Student: Which surface of the target, a bacterial PqqD family protein, does this minibinder cover?

Tutor: A sheet and the helices beside it. Two binder helices lie across the sheet, and a binder strand pairs with its edge.

Student: Here is the target: MDFTEKIYKKDDSIVYRKIADEFIMVPIRQNVGDLESIYTLNETAARIWELIDGKVKVRKIKERIVEEFEVTPEEAEKDIIEHLRQLEGIKAIVEG

And the starting binder: SNFIYFIIRRLIRALKRLIEEEEEGEEDEETEEEEEEIAELLAPMRRYRRQAEEEEEEENAGLRLSFSDNILIFEIEEEPPQ

Here is the predicted structure of the unmutated complex.
Amino acid sequence: MDFTEKIYKKDDSIVYRKIADEFIMVPIRQNVGDLESIYTLNETAARIWELIDGKVKVRKIKERIVEEFEVTPEEAEKDIIEHLRQLEGIKAIVEG
Amino acid sequence: SNFIYFIIRRLIRALKRLIEEEEEGEEDEETEEEEEEIAELLAPMRRYRRQAEEEEEEENAGLRLSFSDNILIFEIEEEPPQ
Repeated sequence: MDFTEKIYKKDDSIVYRKIADEFIMVPIRQNVGDLESIYTLNETAARIWELIDGKVKVRKIKERIVEEFEVTPEEAEKDIIEHLRQLEGIKAIVEG
Repeated sequence: SNFIYFIIRRLIRALKRLIEEEEEGEEDEETEEEEEEIAELLAPMRRYRRQAEEEEEEENAGLRLSFSDNILIFEIEEEPPQ
């Protein structure tokens, strides 16, 4: 399956805020004793996070990033794939 | 001592508390105070991030740092028993 046809949604156990020009995410786990983590996202990653809504395809996210940032579509696709895999690896998003 | 470990731990706790307050109701003054605390903790976190990027990833005292161009991950181990 083409990666750009995938649709992701945010995991309900992630809280996030933008504070002092930092975009911060913290996973909330229900089990006591889990590792605690905090993630900070740069401007582009934060925008990708905002666009993840369980409805749009990655292709649409790429189009928006190319429109809003000075990147080629090929650069945007590569960066988005890498970023989404990182978010999936920390269980911040799920394919849905 | 592991200064950055405590900074990251306080950031995590403050953010979780901030979100819980927003879900339970609107406490604007207390919410603003917690946002200020978080903002103050971000400065030492940014300094640590810059230093670690120059010296490669550093593991110590229950902190693990992972880098990419888009996301910085701070992971801390479960709090040791008091």

Tutor: Every structure and binding effect we discuss is computed, not measured.

Student: Should the binder mutations Ile12Leu + Lys16Arg + Asn70His be avoided?

Tutor: Yes, predicted binding drops. Originally, binder Ile12 rests on target Glu36, Ser37 and Ile38, binder Lys16 on target Val26 and Ile28, and binder Asn70 hydrogen-bonds to target Asn42. The variant has no reliable pose, and the three effects cannot be separated.

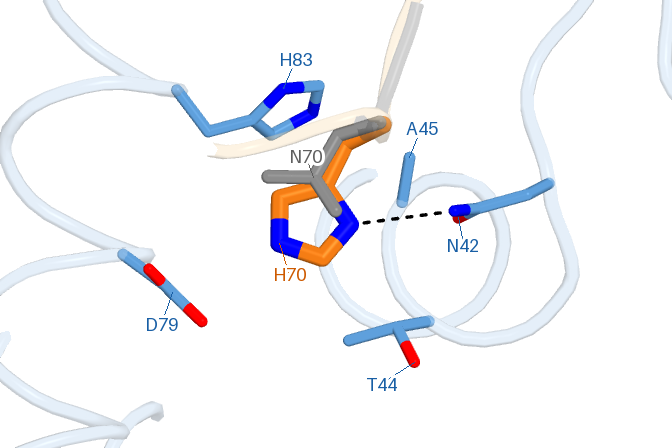
Binder Asn70His near target Asn42 and His83, with the old side chain gray, the new one orange and target residues blue. Throughout, dashed lines are the polar contacts of just the one model drawn; the discussion ignores those that don't recur across predictions.

Student: How does Ile12Leu rate alone?

Tutor: Harmful, most likely, again without a dependable pose. Leucine is equally hydrophobic but branches farther from the backbone, so isoleucine's shape may better suit the target's edge strand.

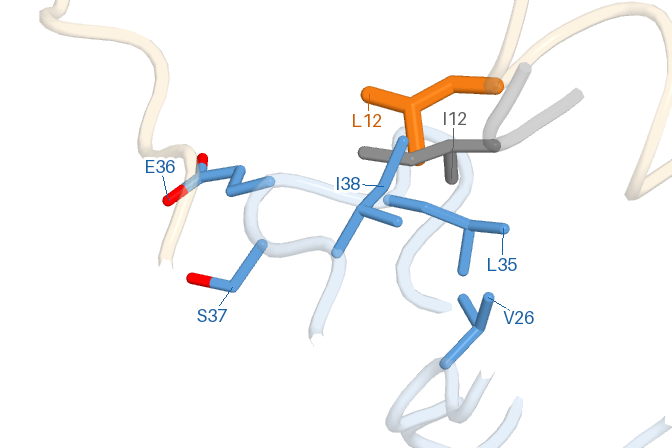
Binder Ile12Leu near target Glu36, Ser37 and Ile38.

Student: Is Glu35Arg + Ile71Met a gain-of-binding variant?

Tutor: Yes, it gains predicted binding and becomes the best design so far. Binder Met71 keeps isoleucine's contacts with target Leu41, His83 and Gln86 and also reaches Tyr39 and Ile90. Binder Arg35 trades a salt bridge with target Arg17 for like-charge proximity, while binder Arg49 gains bonds to target Glu22 and Thr40. Flexible methionine plausibly fills its pocket better, though neither mutation is isolated.

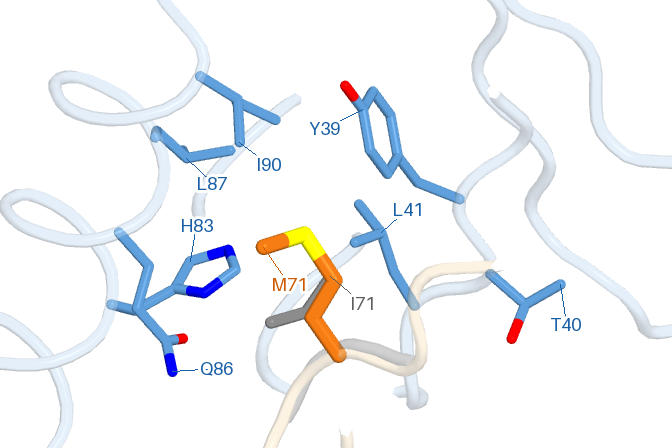
Binder Ile71Met among target Tyr39, Leu41, His83, Gln86 and Ile90.

Student: If that design acquires Arg35Val + Asn70Val, which way does binding move?

Tutor: Sharply downward, most likely, with no trustworthy pose. Valine removes the positive charge near target Arg17, but at binder position 70 it cannot make asparagine's side-chain hydrogen bond to target Asn42. Either change could be responsible.

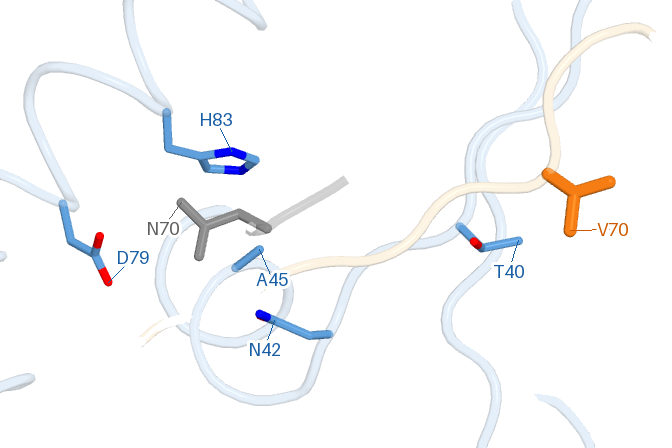
Binder Asn70Val, laid onto the earlier pose, near target Asn42 and His83.

Student: Should Met71Tyr be avoided?

Tutor: Yes, modelled binding falls. The tyrosine hydrogen-bonds to target Gln86 but loses target Tyr39 and Ile90, and binder Ser68 loses its own bond to that glutamine. A rigid ring seems to fit less well than a pliable chain.

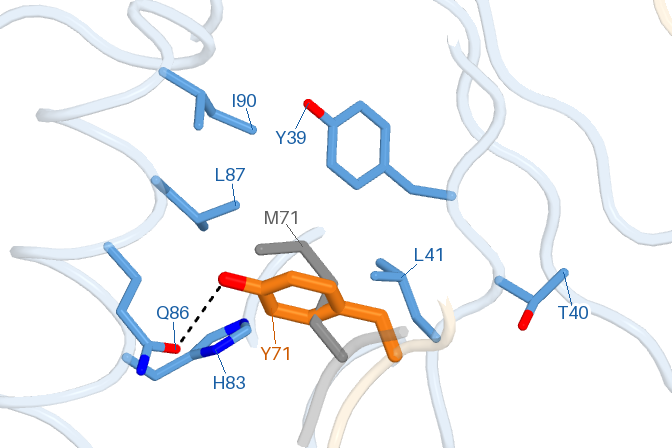
Binder Met71Tyr among target Tyr39, His83, Gln86 and Ile90.

Student: How would you rate Ile12Leu + Ile19Val + Glu78Gly?

Tutor: Probably harmful. Binder Leu12 loses target Ser37, and the shorter binder Val19 keeps target Val15 but loses Tyr16 and Arg17. Binder Gly78 sheds an unfavorable charge while keeping its backbone bond to target Asp34. Binder Leu15 also leaves the sheet, suggesting a loosened first helix.

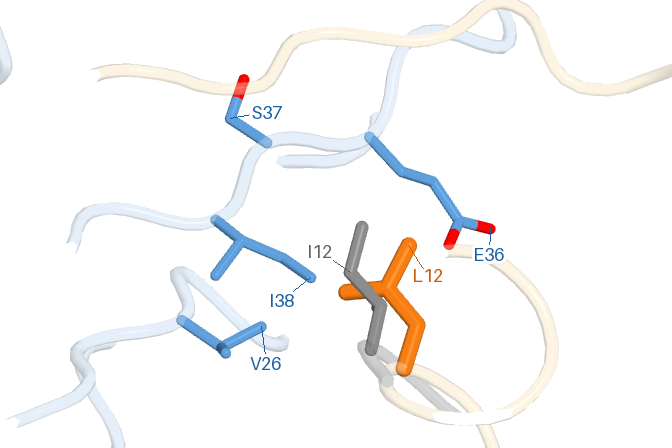
Binder Ile12Leu near target Val26, Glu36, Ser37 and Ile38.

Student: Does Leu72Thr count as a gain-of-binding variant?

Tutor: Yes, the predicted gain is large, and this is now the best design so far. Both residues make the same backbone hydrogen bond to target Thr40, so local contacts don't explain it. Threonine favors strands and may steady the pairing. Elsewhere, binder Leu11 picks up target Ile38, and binder Met45 picks up target Glu22.

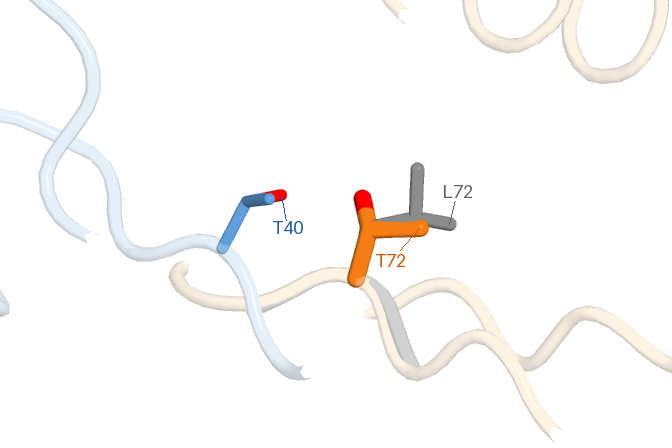
Binder Leu72Thr beside target Thr40.

Student: Suppose we add Arg9Glu + Arg13Glu + Lys16Arg. Where does binding go?

Tutor: Steeply downward, in the prediction. Binder position 13 loses its salt bridge to target Glu36, binder Glu9 puts negative charge beside that same glutamate, and binder Arg16 slips off target Val26. Charge mismatch is a plausible cause.

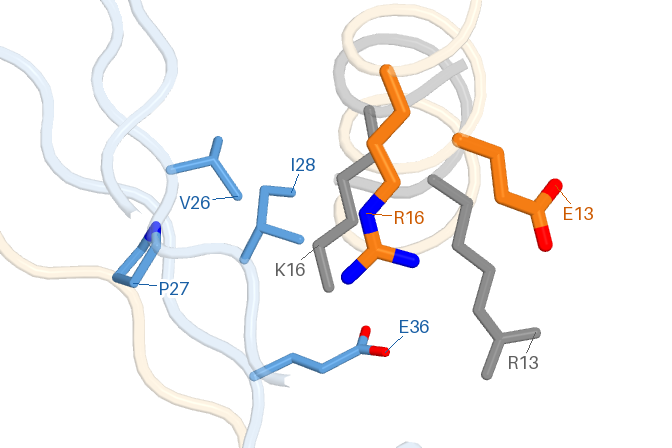
Binder Lys16Arg and Arg13Glu near target Val26, Ile28 and Glu36.

Student: Is Thr72Leu + Glu75Asp something to avoid?

Tutor: Yes, predicted binding plunges, and the pose becomes uncertain. This undoes the helpful threonine and shortens binder Glu75, which lies against target Leu35. Aspartate is a poor strand former, so both changes may weaken the pairing.

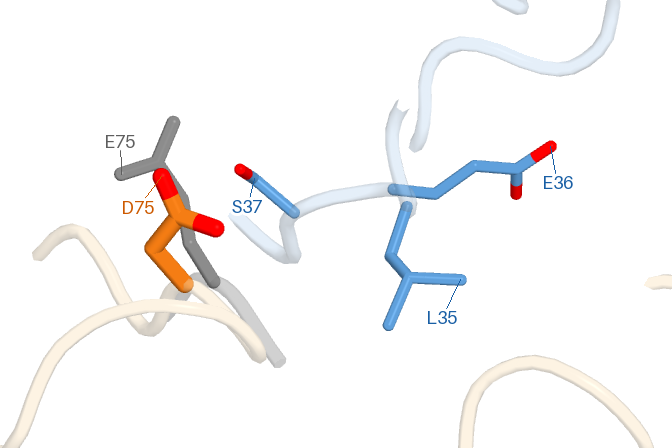
Binder Glu75Asp near target Leu35, Glu36 and Ser37.

Student: What is your rating of Glu75Gly?

Tutor: Very harmful, most likely. Glycine gives up target Leu35 and only grazes Glu36 and Ser37. Its flexibility probably unsettles the binder strand as well.

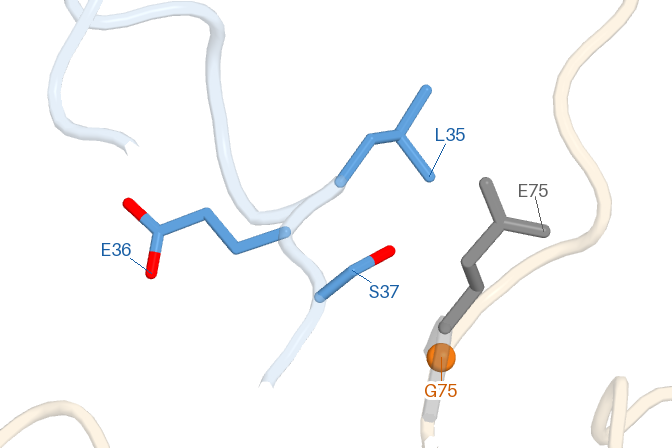
Binder Glu75Gly near target Leu35, Glu36 and Ser37.

Student: Would Met45His + Arg46Lys be a gain-of-binding variant?

Tutor: No, it loses much predicted binding, and no convincing pose remains. Binder Met45 normally lies against target Glu22 and Thr40, while binder Arg46 bonds to target Glu22 and the Ala20 backbone. Lysine keeps the charge but offers fewer hydrogen bonds, and histidine is more polar than methionine; either could matter.

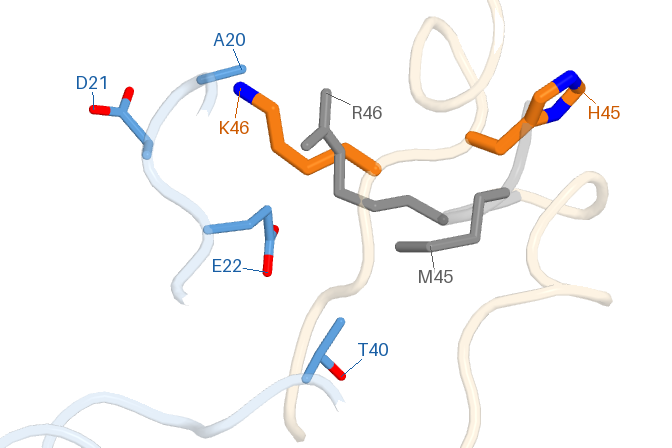
Binder Arg46Lys and Met45His near target Ala20, Glu22 and Thr40.

Student: With Lys16Arg + Glu77His, which direction does binding take?

Tutor: Downward, most likely. Binder Arg16 keeps target Val26 and adds contact with Ile28, a hydrogen bond to the Pro27 backbone and a salt bridge to Glu36. Binder position 77 only brushes the target before and after. These contacts don't account for the decline.

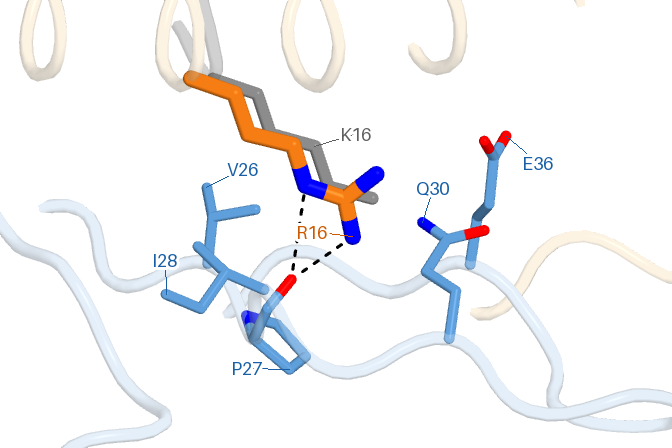
Binder Lys16Arg near target Val26, Pro27, Ile28 and Glu36.

Student: Should Leu42Met + Glu75Tyr + Ile76Leu be avoided?

Tutor: Not necessarily; it's predicted to be neutral, so the best design so far stays. Binder Met42 trades target Ile19 for Ala20, binder Tyr75 keeps target Leu35 and adds Ser37, and binder Leu76 preserves the backbone bond to target Glu36. The packing seems largely interchangeable.

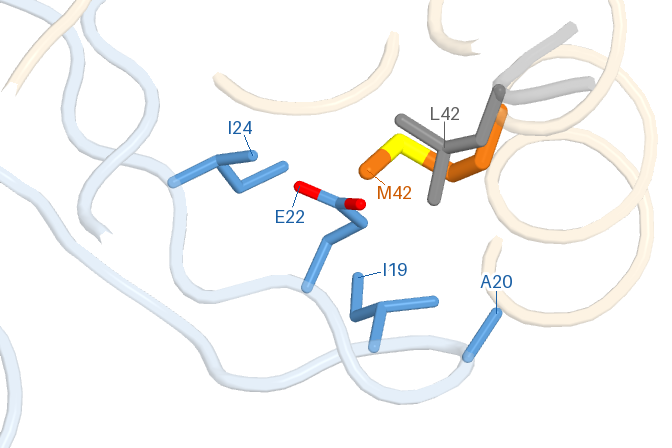
Binder Leu42Met near target Ile19, Ala20, Glu22 and Ile24.

Student: How do you rate Leu15Val + Ile73Thr + Glu75Gln?

Tutor: Beneficial, most likely, and all three carry forward. Binder Val15 leaves target Arg17 but keeps Ile24 and Val26. Binder Thr73 still meets target Tyr39, and binder Gln75 exchanges packing on target Leu35 for a hydrogen bond to Ser37. Removing a negative charge near this acidic edge may help, but the credit belongs to the group.

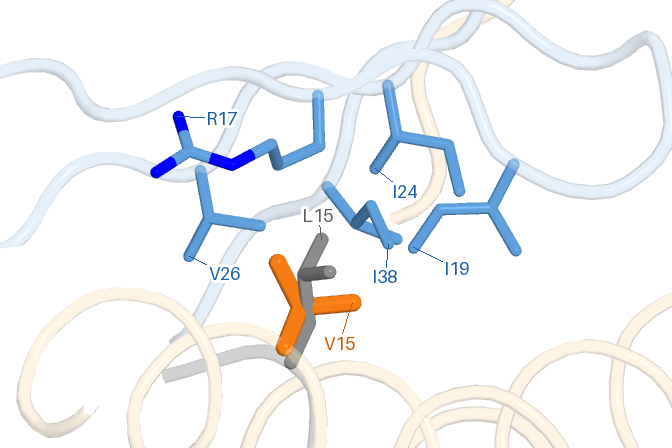
Binder Leu15Val near target Arg17, Ile24 and Val26.

Student: Is Lys16Arg + Asp69Arg a gain-of-binding variant?

Tutor: No, predicted binding is about level, so neither is kept. Binder Arg16 bonds to target Pro27 and Glu36 but loses Ile28. Binder Arg69 replaces like-charge proximity to target Glu82 with a salt bridge to Asp79. Such bridges may gain little over interactions with water.

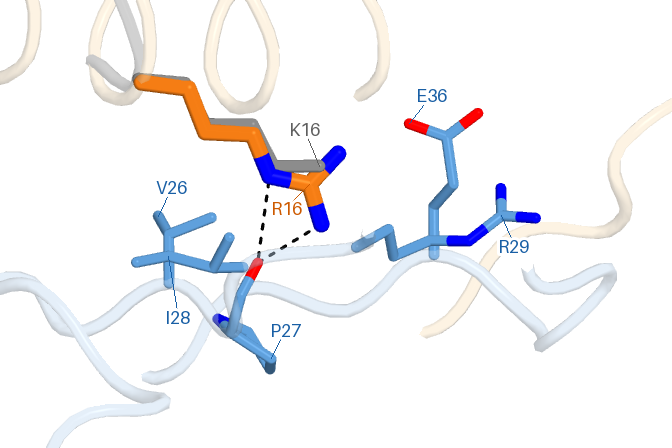
Binder Lys16Arg near target Val26, Pro27, Ile28 and Glu36.

Student: If the best design so far acquires Met45Gln, where does binding move?

Tutor: Far downward, most likely. Glutamine loses target Thr40 and scarcely reaches Glu22, and the binder's first-helix contacts shift. Since it is similar in length to methionine, the position appears to need nonpolar character.

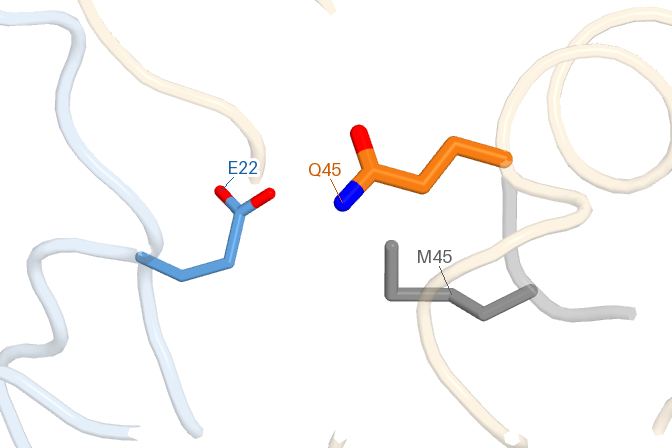
Binder Met45Gln near target Glu22, with the old binder laid onto the new pose.

Student: Which design comes out best overall?

Tutor: The one carrying Leu15Val + Glu35Arg + Ile71Met + Leu72Thr + Ile73Thr + Glu75Gln, with a confidently modelled interface and far better predicted binding than the start: SNFIYFIIRRLIRAVKRLIEEEEEGEEDEETEEEREEIAELLAPMRRYRRQAEEEEEEENAGLRLSFSDNMTTFQIEEEPPQ

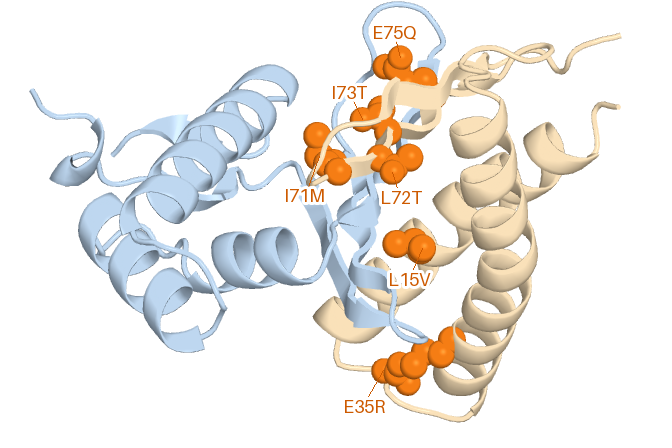
The final complex, with the target pale blue, the binder pale orange and changed side chains as orange spheres.

Student: So what does this target want?

Tutor: The predictions favor a binder strand paired along target Asp34 to Asn42, with threonine at binder position 72 and a substantial side chain, such as glutamine, at 75. Flexible binder Met71 suits the pocket between target Tyr39, Leu41, His83 and Ile90, and polar binder Asn70 suits target Asn42.

On the binder's helices, they favor branched Ile12 against the edge strand and nonpolar Met45 beside target Thr40. The best design also keeps hydrophobic binder residues 15, 19 and 42 on the sheet, and binder Arg46 and Arg49 facing target Glu22.

They disfavor leucine at binder position 12, glutamine at 45, tyrosine at 71 and glycine at 75. With less certainty, they argue against replacing binder Asn70 or turning binder Arg9 and Arg13 acidic near target Glu36. Extra salt bridges alone do not guarantee better predicted binding.